Researcher: A loop phenylalanine stands out on this target, a serine hydrolase domain-containing protein from Pentapetalae, because side chains from neighbouring strands of a 90-residue minibinder gather around it.

The target sequence is MENYQYEKKPRVLCLHGHATSAKILKKELELGWPQYLLDKLDLVFLDAPFLLQDKVDAHDIFYPPYYEWFQVTEDFKEIYNFEECIQYVEANMVN

The starting binder is LRVRLGYFILELILNLDGTVTATFRDARTDELIVRIRIYKSGEVEILEPNPDDGPKVEVLQRVRPDYIIYAVMVRRRNGVLLIAMFIVPN

The two are predicted to dock like this:
Amino acid sequence: MENYQYEKKPRVLCLHGHATSAKILKKELELGWPQYLLDKLDLVFLDAPFLLQDKVDAHDIFYPPYYEWFQVTEDFKEIYNFEECIQYVEANMVN
Amino acid sequence: LRVRLGYFILELILNLDGTVTATFRDARTDELIVRIRIYKSGEVEILEPNPDDGPKVEVLQRVRPDYIIYAVMVRRRNGVLLIAMFIVPN
């Protein structure tokens, strides 16, 4: 049990790109960022709240599962679940 | 800040005036997809390429006293959807 002060690393919440995942982002940061930077930060990787079950594209580089933050129509005129997405992200910022 | 987000690379600059410059590049070719400036009002300005030649861009935001959450939506001309979410100080 920790009973003395630690020098605390900054915690950074990492949000992945559309139709990918926290696991994919973690791998991309580990491959692309220098080790000294990775060592200085406490990285927290969050999966988006909505699973993409019917993703059928040929992603030779990435492996499922895939997630999205919210849904949007092709013309961007209708947005679904954005408020739920915000609440989800904010709930995970407290940690 | 420069991060690969699957199919695209995101480069973010937090400008001293409180705006954000976001650059989207193709993850395979490193070719510019779009560069935008985002204002705290939620307005977005396409810096490159010419808006008539480039992808469609929309920005959503949630403003809090200490931070702003941005969601940037980019529809490439080939139909591909890119979404980046990030949080900046207010």

Modeller: That is target F76. Every structure and outcome here is a computer prediction, unconfirmed by experiment. Binder strands 6 to 8 cover F76, the target's F70 strand and its F82 helix, while strand 1 meets the helix bearing target L25. Each design is made from the incumbent, the best so far.

Researcher: Binder M85, on strand 8, rests against target W69 and C85. What does M85W do?

Modeller: It scores far below the start, and no reliable binding pose emerges. The rigid indole is probably too large for a space that suits flexible methionine.

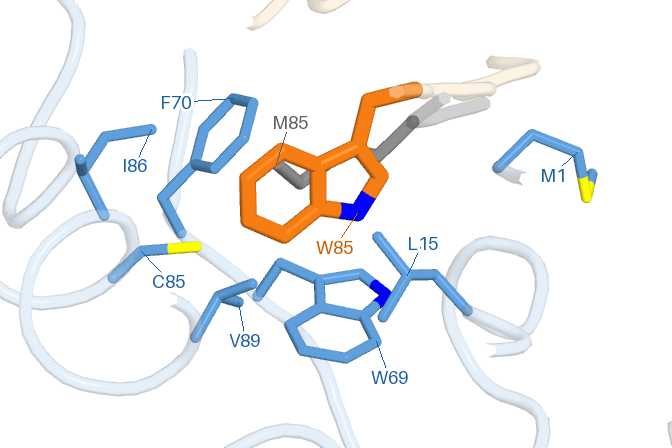
M85W near target W69 and C85, with the old side chain gray, the new one orange and target residues blue. The close-ups each come from a single predicted structure, whose polar contacts are dashed; the description keeps to bonds found in a majority of the models.

Researcher: What about E58V, Q61W and A71W together? Binder E58 touches target F76, Q61 grazes target F82, and A71 meets target F70.

Modeller: The calculation strongly disfavors them and cannot place the binder with confidence. Tryptophan in place of a small interface alanine could cause crowding, but no substitution is isolated.

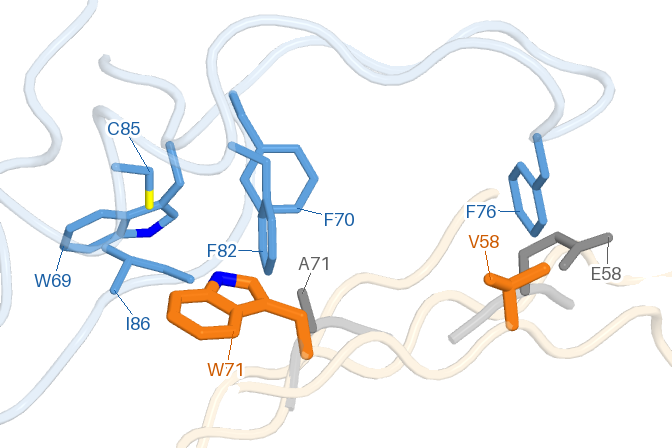
A71W and E58V with target F70, F76 and F82.

Researcher: On strand 7, M73 lies among target F70, V72, F76 and I79. How does M73E fare?

Modeller: It underperforms badly in silico. Glutamate only skims F70, V72 and I79 and leaves F76, presumably because a carboxylate is costly to bury among nonpolar groups.

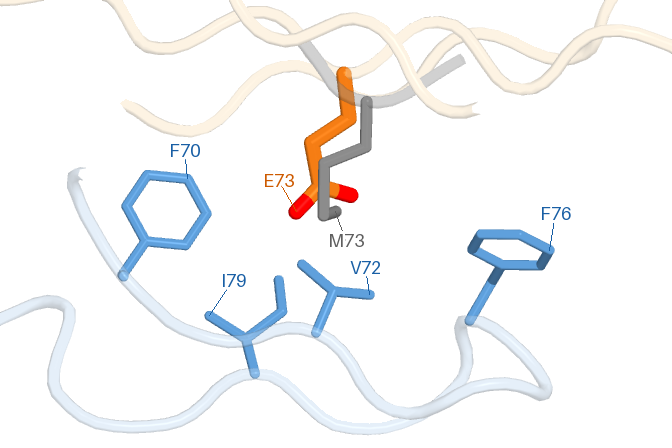
M73E among target F70, V72, F76 and I79.

Researcher: Strand 8's L81 touches target H18, V72 and F76. And L81A?

Modeller: That scores far below the incumbent. Alanine keeps only F76, and binder M73 loses target I79. Leucine's reach seems necessary to span this patch.

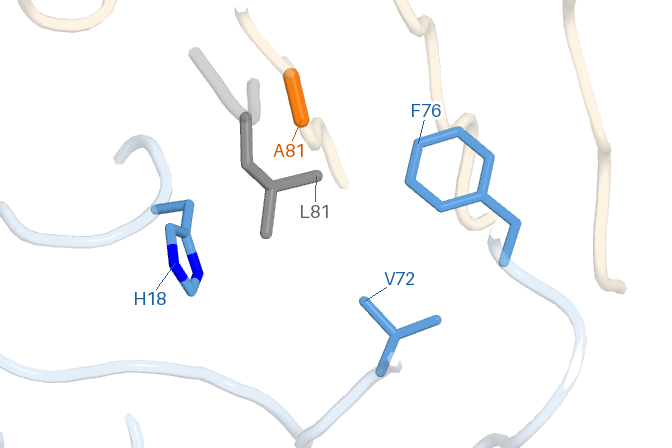
L81A beside target H18, V72 and F76.

Researcher: R62, on strand 6, forms a salt bridge with target E83 and leans on target I86. What follows from R62K?

Modeller: The design scores about level, and the start remains the incumbent. Lysine preserves both interactions, suggesting that either long, positive side chain serves.

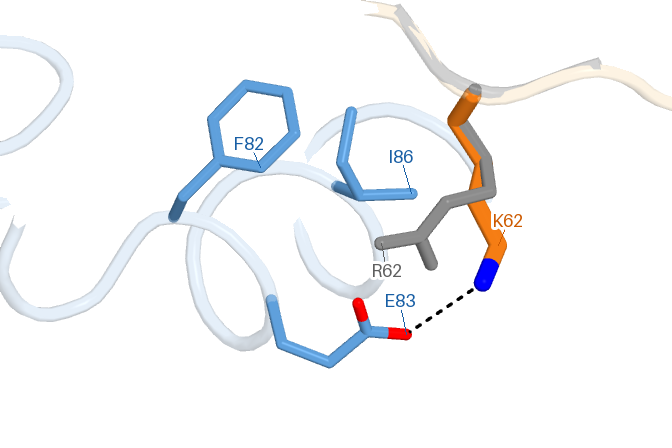
R62K with target E83 and I86.

Researcher: Take G6A, V57I and I87P. The loop G6 backbone hydrogen-bonds to target E28, V57 brushes target F76, and I87 contacts target M93.

Modeller: This combination underperforms in silico. A6 trades the hydrogen bond for contact with target T20 and F62, I57 stays marginal, and P87 hardly reaches M93. Proline may also disturb strand 8, though the effects cannot be separated.

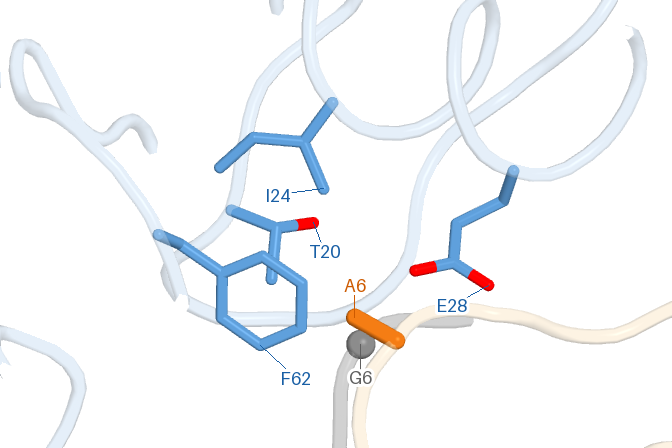
G6A near target T20, E28 and F62.

Researcher: And L5H, R62N and L81Q? L5, on strand 1, sits against target H16 and L25, R62 pairs with target E83, and L81 spans target H18, V72 and F76.

Modeller: They are heavily disfavored by the calculation, leaving no dependable pose. Making two leucine sites polar while removing a paired charge offers several possible causes.

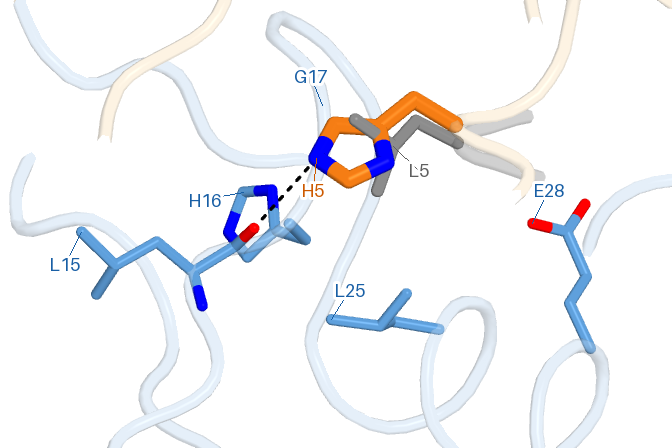
L5H near target H16 and L25.

Researcher: L60, on strand 6, nestles among target F70, I79 and F82. What happens with L60F?

Modeller: It scores far below the incumbent, with the binder's placement uncertain. Phenylalanine is still hydrophobic, so size or shape is the likely problem.

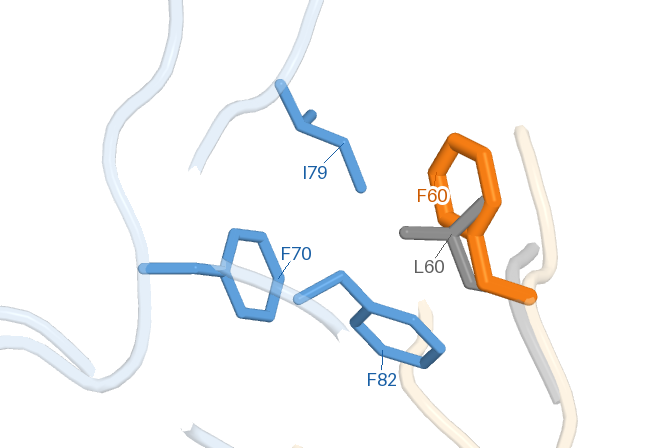
L60F among target F70, I79 and F82.

Researcher: Returning to the leucine against target H18, V72 and F76, what of L81V?

Modeller: It underperforms in silico, though less severely than alanine. Valine touches target E74 and F76 but misses H18 and V72, consistent with a shorter side chain only partly replacing leucine.

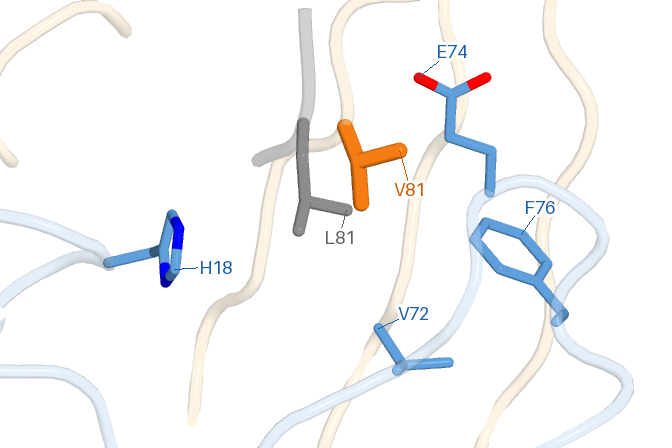
L81V with target H18, V72, E74 and F76.

Researcher: Consider Y7F, T21E and M85L. Loop residue Y7 hydrogen-bonds to target H59 and touches target F62, T21 has no lasting target contact, and M85 meets target W69 and C85.

Modeller: The calculation has no clear preference, so these are not kept. F7 loses the hydrogen bond and lies against target T20 and F62, L85 meets target L15 and W69, and E21 stays unengaged. The lost interactions may be dispensable or offset by the new ones.

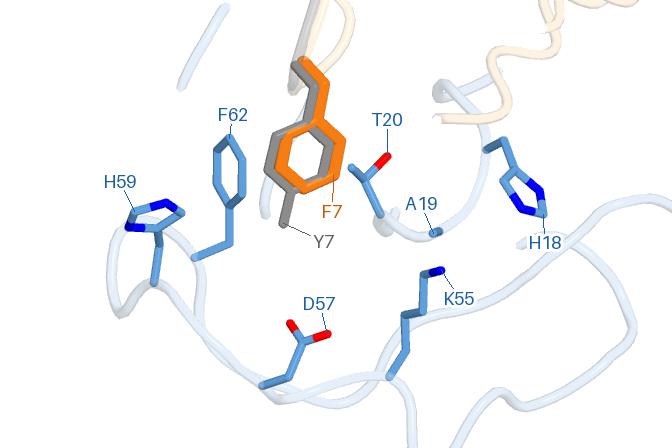
Y7F near target T20, H59 and F62.

Researcher: What does L60Y do at the leucine surrounded by target F70, I79 and F82?

Modeller: It is strongly disfavored by the calculation and yields no trustworthy pose. Together with L60F, this suggests the pocket cannot accommodate an aromatic ring.

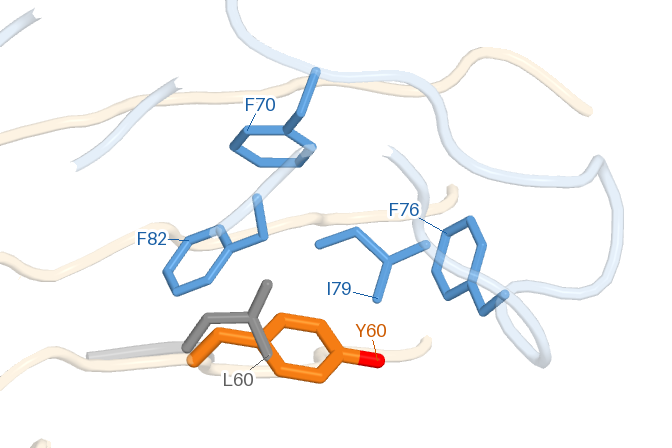
L60Y with target F70, I79 and F82.

Researcher: How about K56R, L60M and R64K? K56 lies on target F76, L60 occupies that same pocket, and R64 forms a salt bridge with target E90.

Modeller: The design scores below the incumbent. All those contacts persist, and R56 adds a hydrogen bond to the target D75 backbone, so the contacts do not explain the drop.

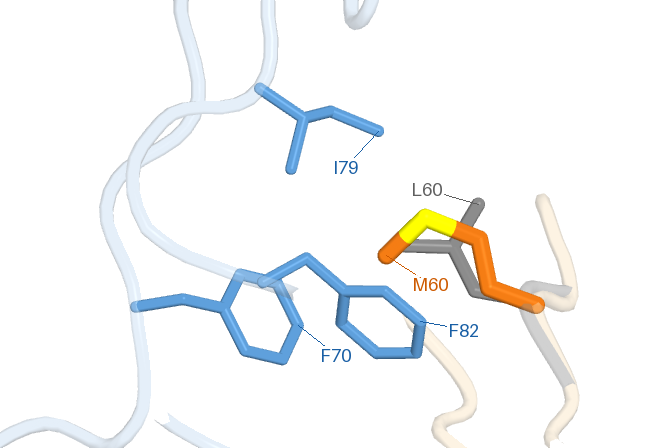
L60M among target F70, I79 and F82.

Researcher: And Y7L, K56E and Y67Q? Y7 engages target H59 and F62, and K56 touches target F76. Y67, on strand 7, hydrogen-bonds to target E90 and contacts target M93.

Modeller: They underperform severely in silico, with no credible arrangement of the complex. Losing the tyrosines or reversing a charge near target E74 and D75 could each contribute.

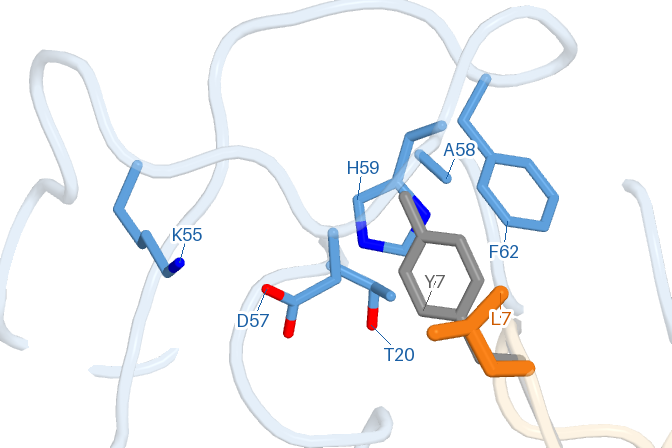
Y7L near target H59 and F62.

Researcher: K56G, E58L and L60I all fall on strand 6, where K56 and E58 touch target F76, and L60 touches target F70, I79 and F82. What results?

Modeller: The design scores far below the incumbent. The pose shifts, with L58 still on F76, G56 scarcely reaching it and I60 retaining only F82. Glycine may loosen the strand, and isoleucine's branching may fit poorly.

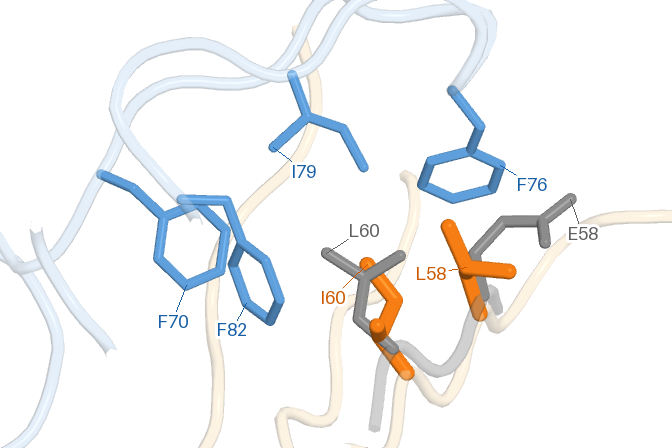
L60I and E58L with target F70, F76, I79 and F82.

Researcher: V80, on strand 8, makes no consistent target contact. What does V80E do?

Modeller: It outperforms the start in silico and becomes the incumbent. E80 makes no steady contact either, but binder L1 gains target W33, and Y7 hydrogen-bonds to target D57. The effect is presumably indirect, and its mechanism is unclear.

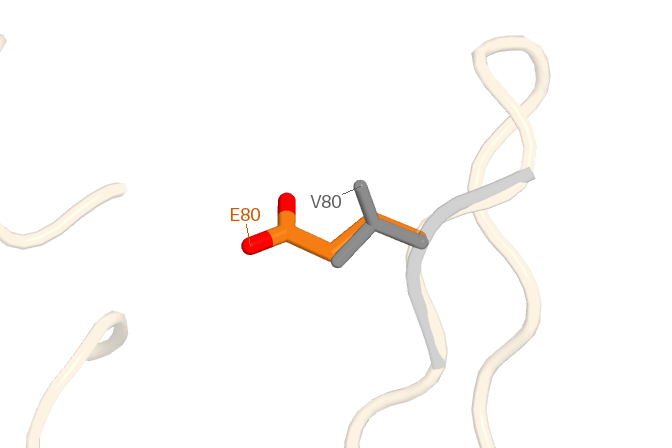
V80E, with no target residue near enough to draw.

Researcher: On that background, what about L1S, L5I and I69H? L1 touches target W33, L5 meets target H16 and L25, and strand 7's I69 lies against target I86 and E90.

Modeller: The calculation disfavors them by a wide margin. S1 releases W33, and I5 exchanges L25 for target G17. H69 keeps its neighbours and adds a hydrogen bond to E90, which may not repay the lost hydrophobic packing.

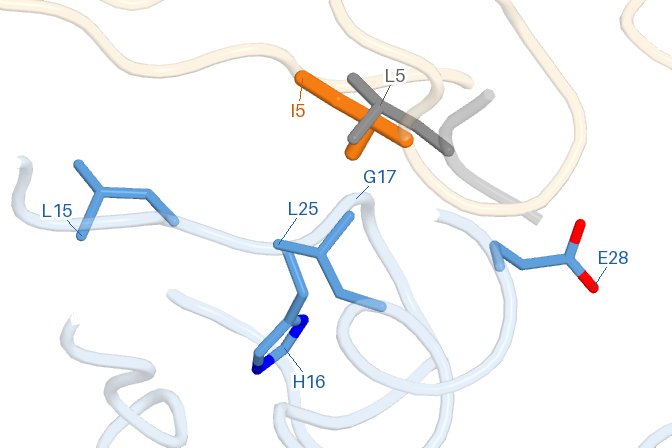
L5I near target H16, G17 and L25.

Researcher: And T21E, L32F and E58K? T21 on strand 3 and L32 in a loop have no stable target contacts, while E58 rests on target F76.

Modeller: This design scores above the incumbent and replaces it. K58 stays on F76 and hydrogen-bonds to its backbone, while E21 and F32 remain unengaged. Binder Y7 gains packing with target T20 and D57, and binder R28 with target I61, although R4 loses a salt bridge to target E28. Lysine's ability to donate to a carbonyl is a plausible cause, but it is not tested alone.

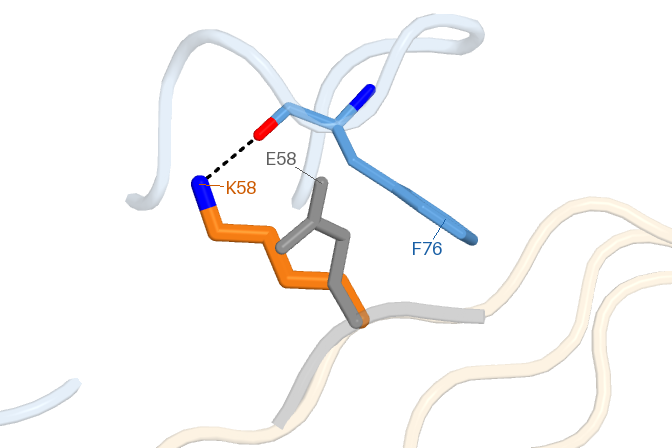
E58K beside target F76.

Researcher: From there, what does M73P do to the methionine amid target F70, V72, F76 and I79?

Modeller: It underperforms in silico. Proline keeps only F70 and F76, and binder R28 loses target H59 and I61. As with M73E, a long nonpolar chain seems to be missed, and proline also removes a backbone hydrogen-bond donor from the strand.

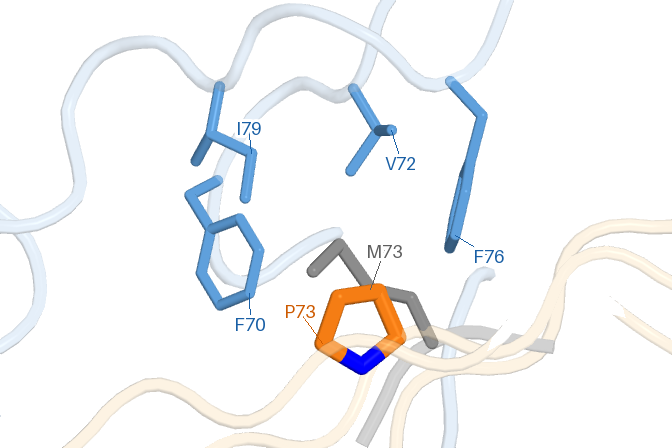
M73P among target F70, V72, F76 and I79.

Researcher: V57, on strand 6, only grazes target F76. How does V57S fare?

Modeller: It scores far below the incumbent. Serine grazes F76 too, yet binder Y7 loses target T20 and D57. Local contacts do not explain this; valine may support the binder's own sheet.

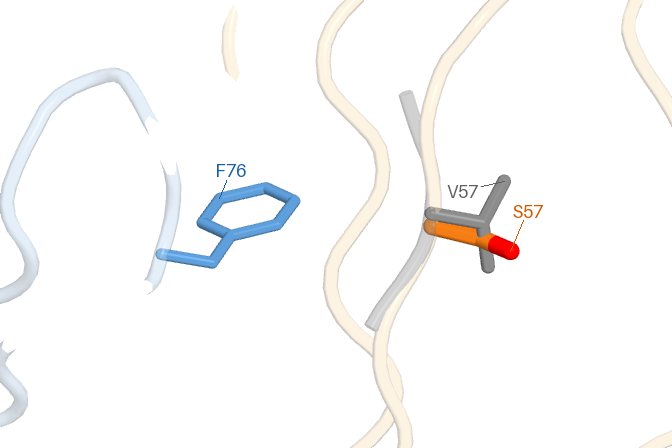
V57S beside target F76.

Researcher: Which design is best overall?

Modeller: The one carrying V80E plus T21E, L32F and E58K. It scores far above the start and has a confidently predicted interface.

Its sequence is LRVRLGYFILELILNLDGTVEATFRDARTDEFIVRIRIYKSGEVEILEPNPDDGPKVKVLQRVRPDYIIYAVMVRRRNGELLIAMFIVPN

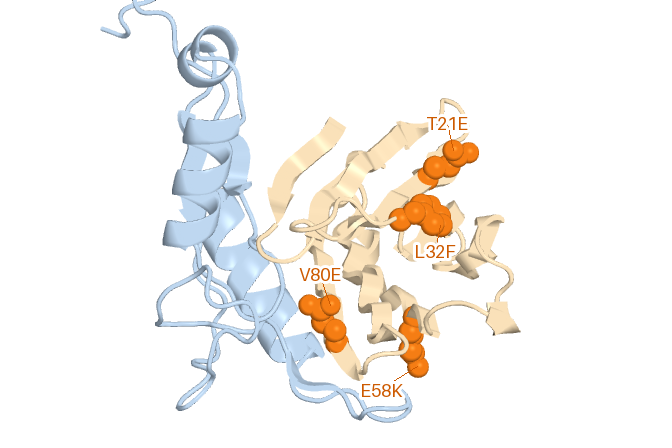
The final complex, with the target pale blue, the binder pale orange, and T21E, L32F, E58K and V80E as orange spheres.

Researcher: What does this target want from a binder?

Modeller: The predictions favor closely fitted nonpolar side chains over target F70, V72, F76, I79 and F82: leucine at binder position 60, methionine at 73 and leucine at 81. Position 85 takes methionine, and apparently leucine.

Around that core, the favored design has positive residues at 62 and 64 facing target E83 and E90, lysines at 56 and 58 against target F76, and a backbone hydrogen bond from binder I83 to target H18. It keeps binder L5, Y7, Y67, I69 and A71, though these are varied only in combinations. Glutamate at 80 and valine at 57 are also favored, despite little direct contact.

The predictions argue against aromatic rings at 60, tryptophan at 85, glutamate or proline at 73, shorter side chains at 81 and serine at 57.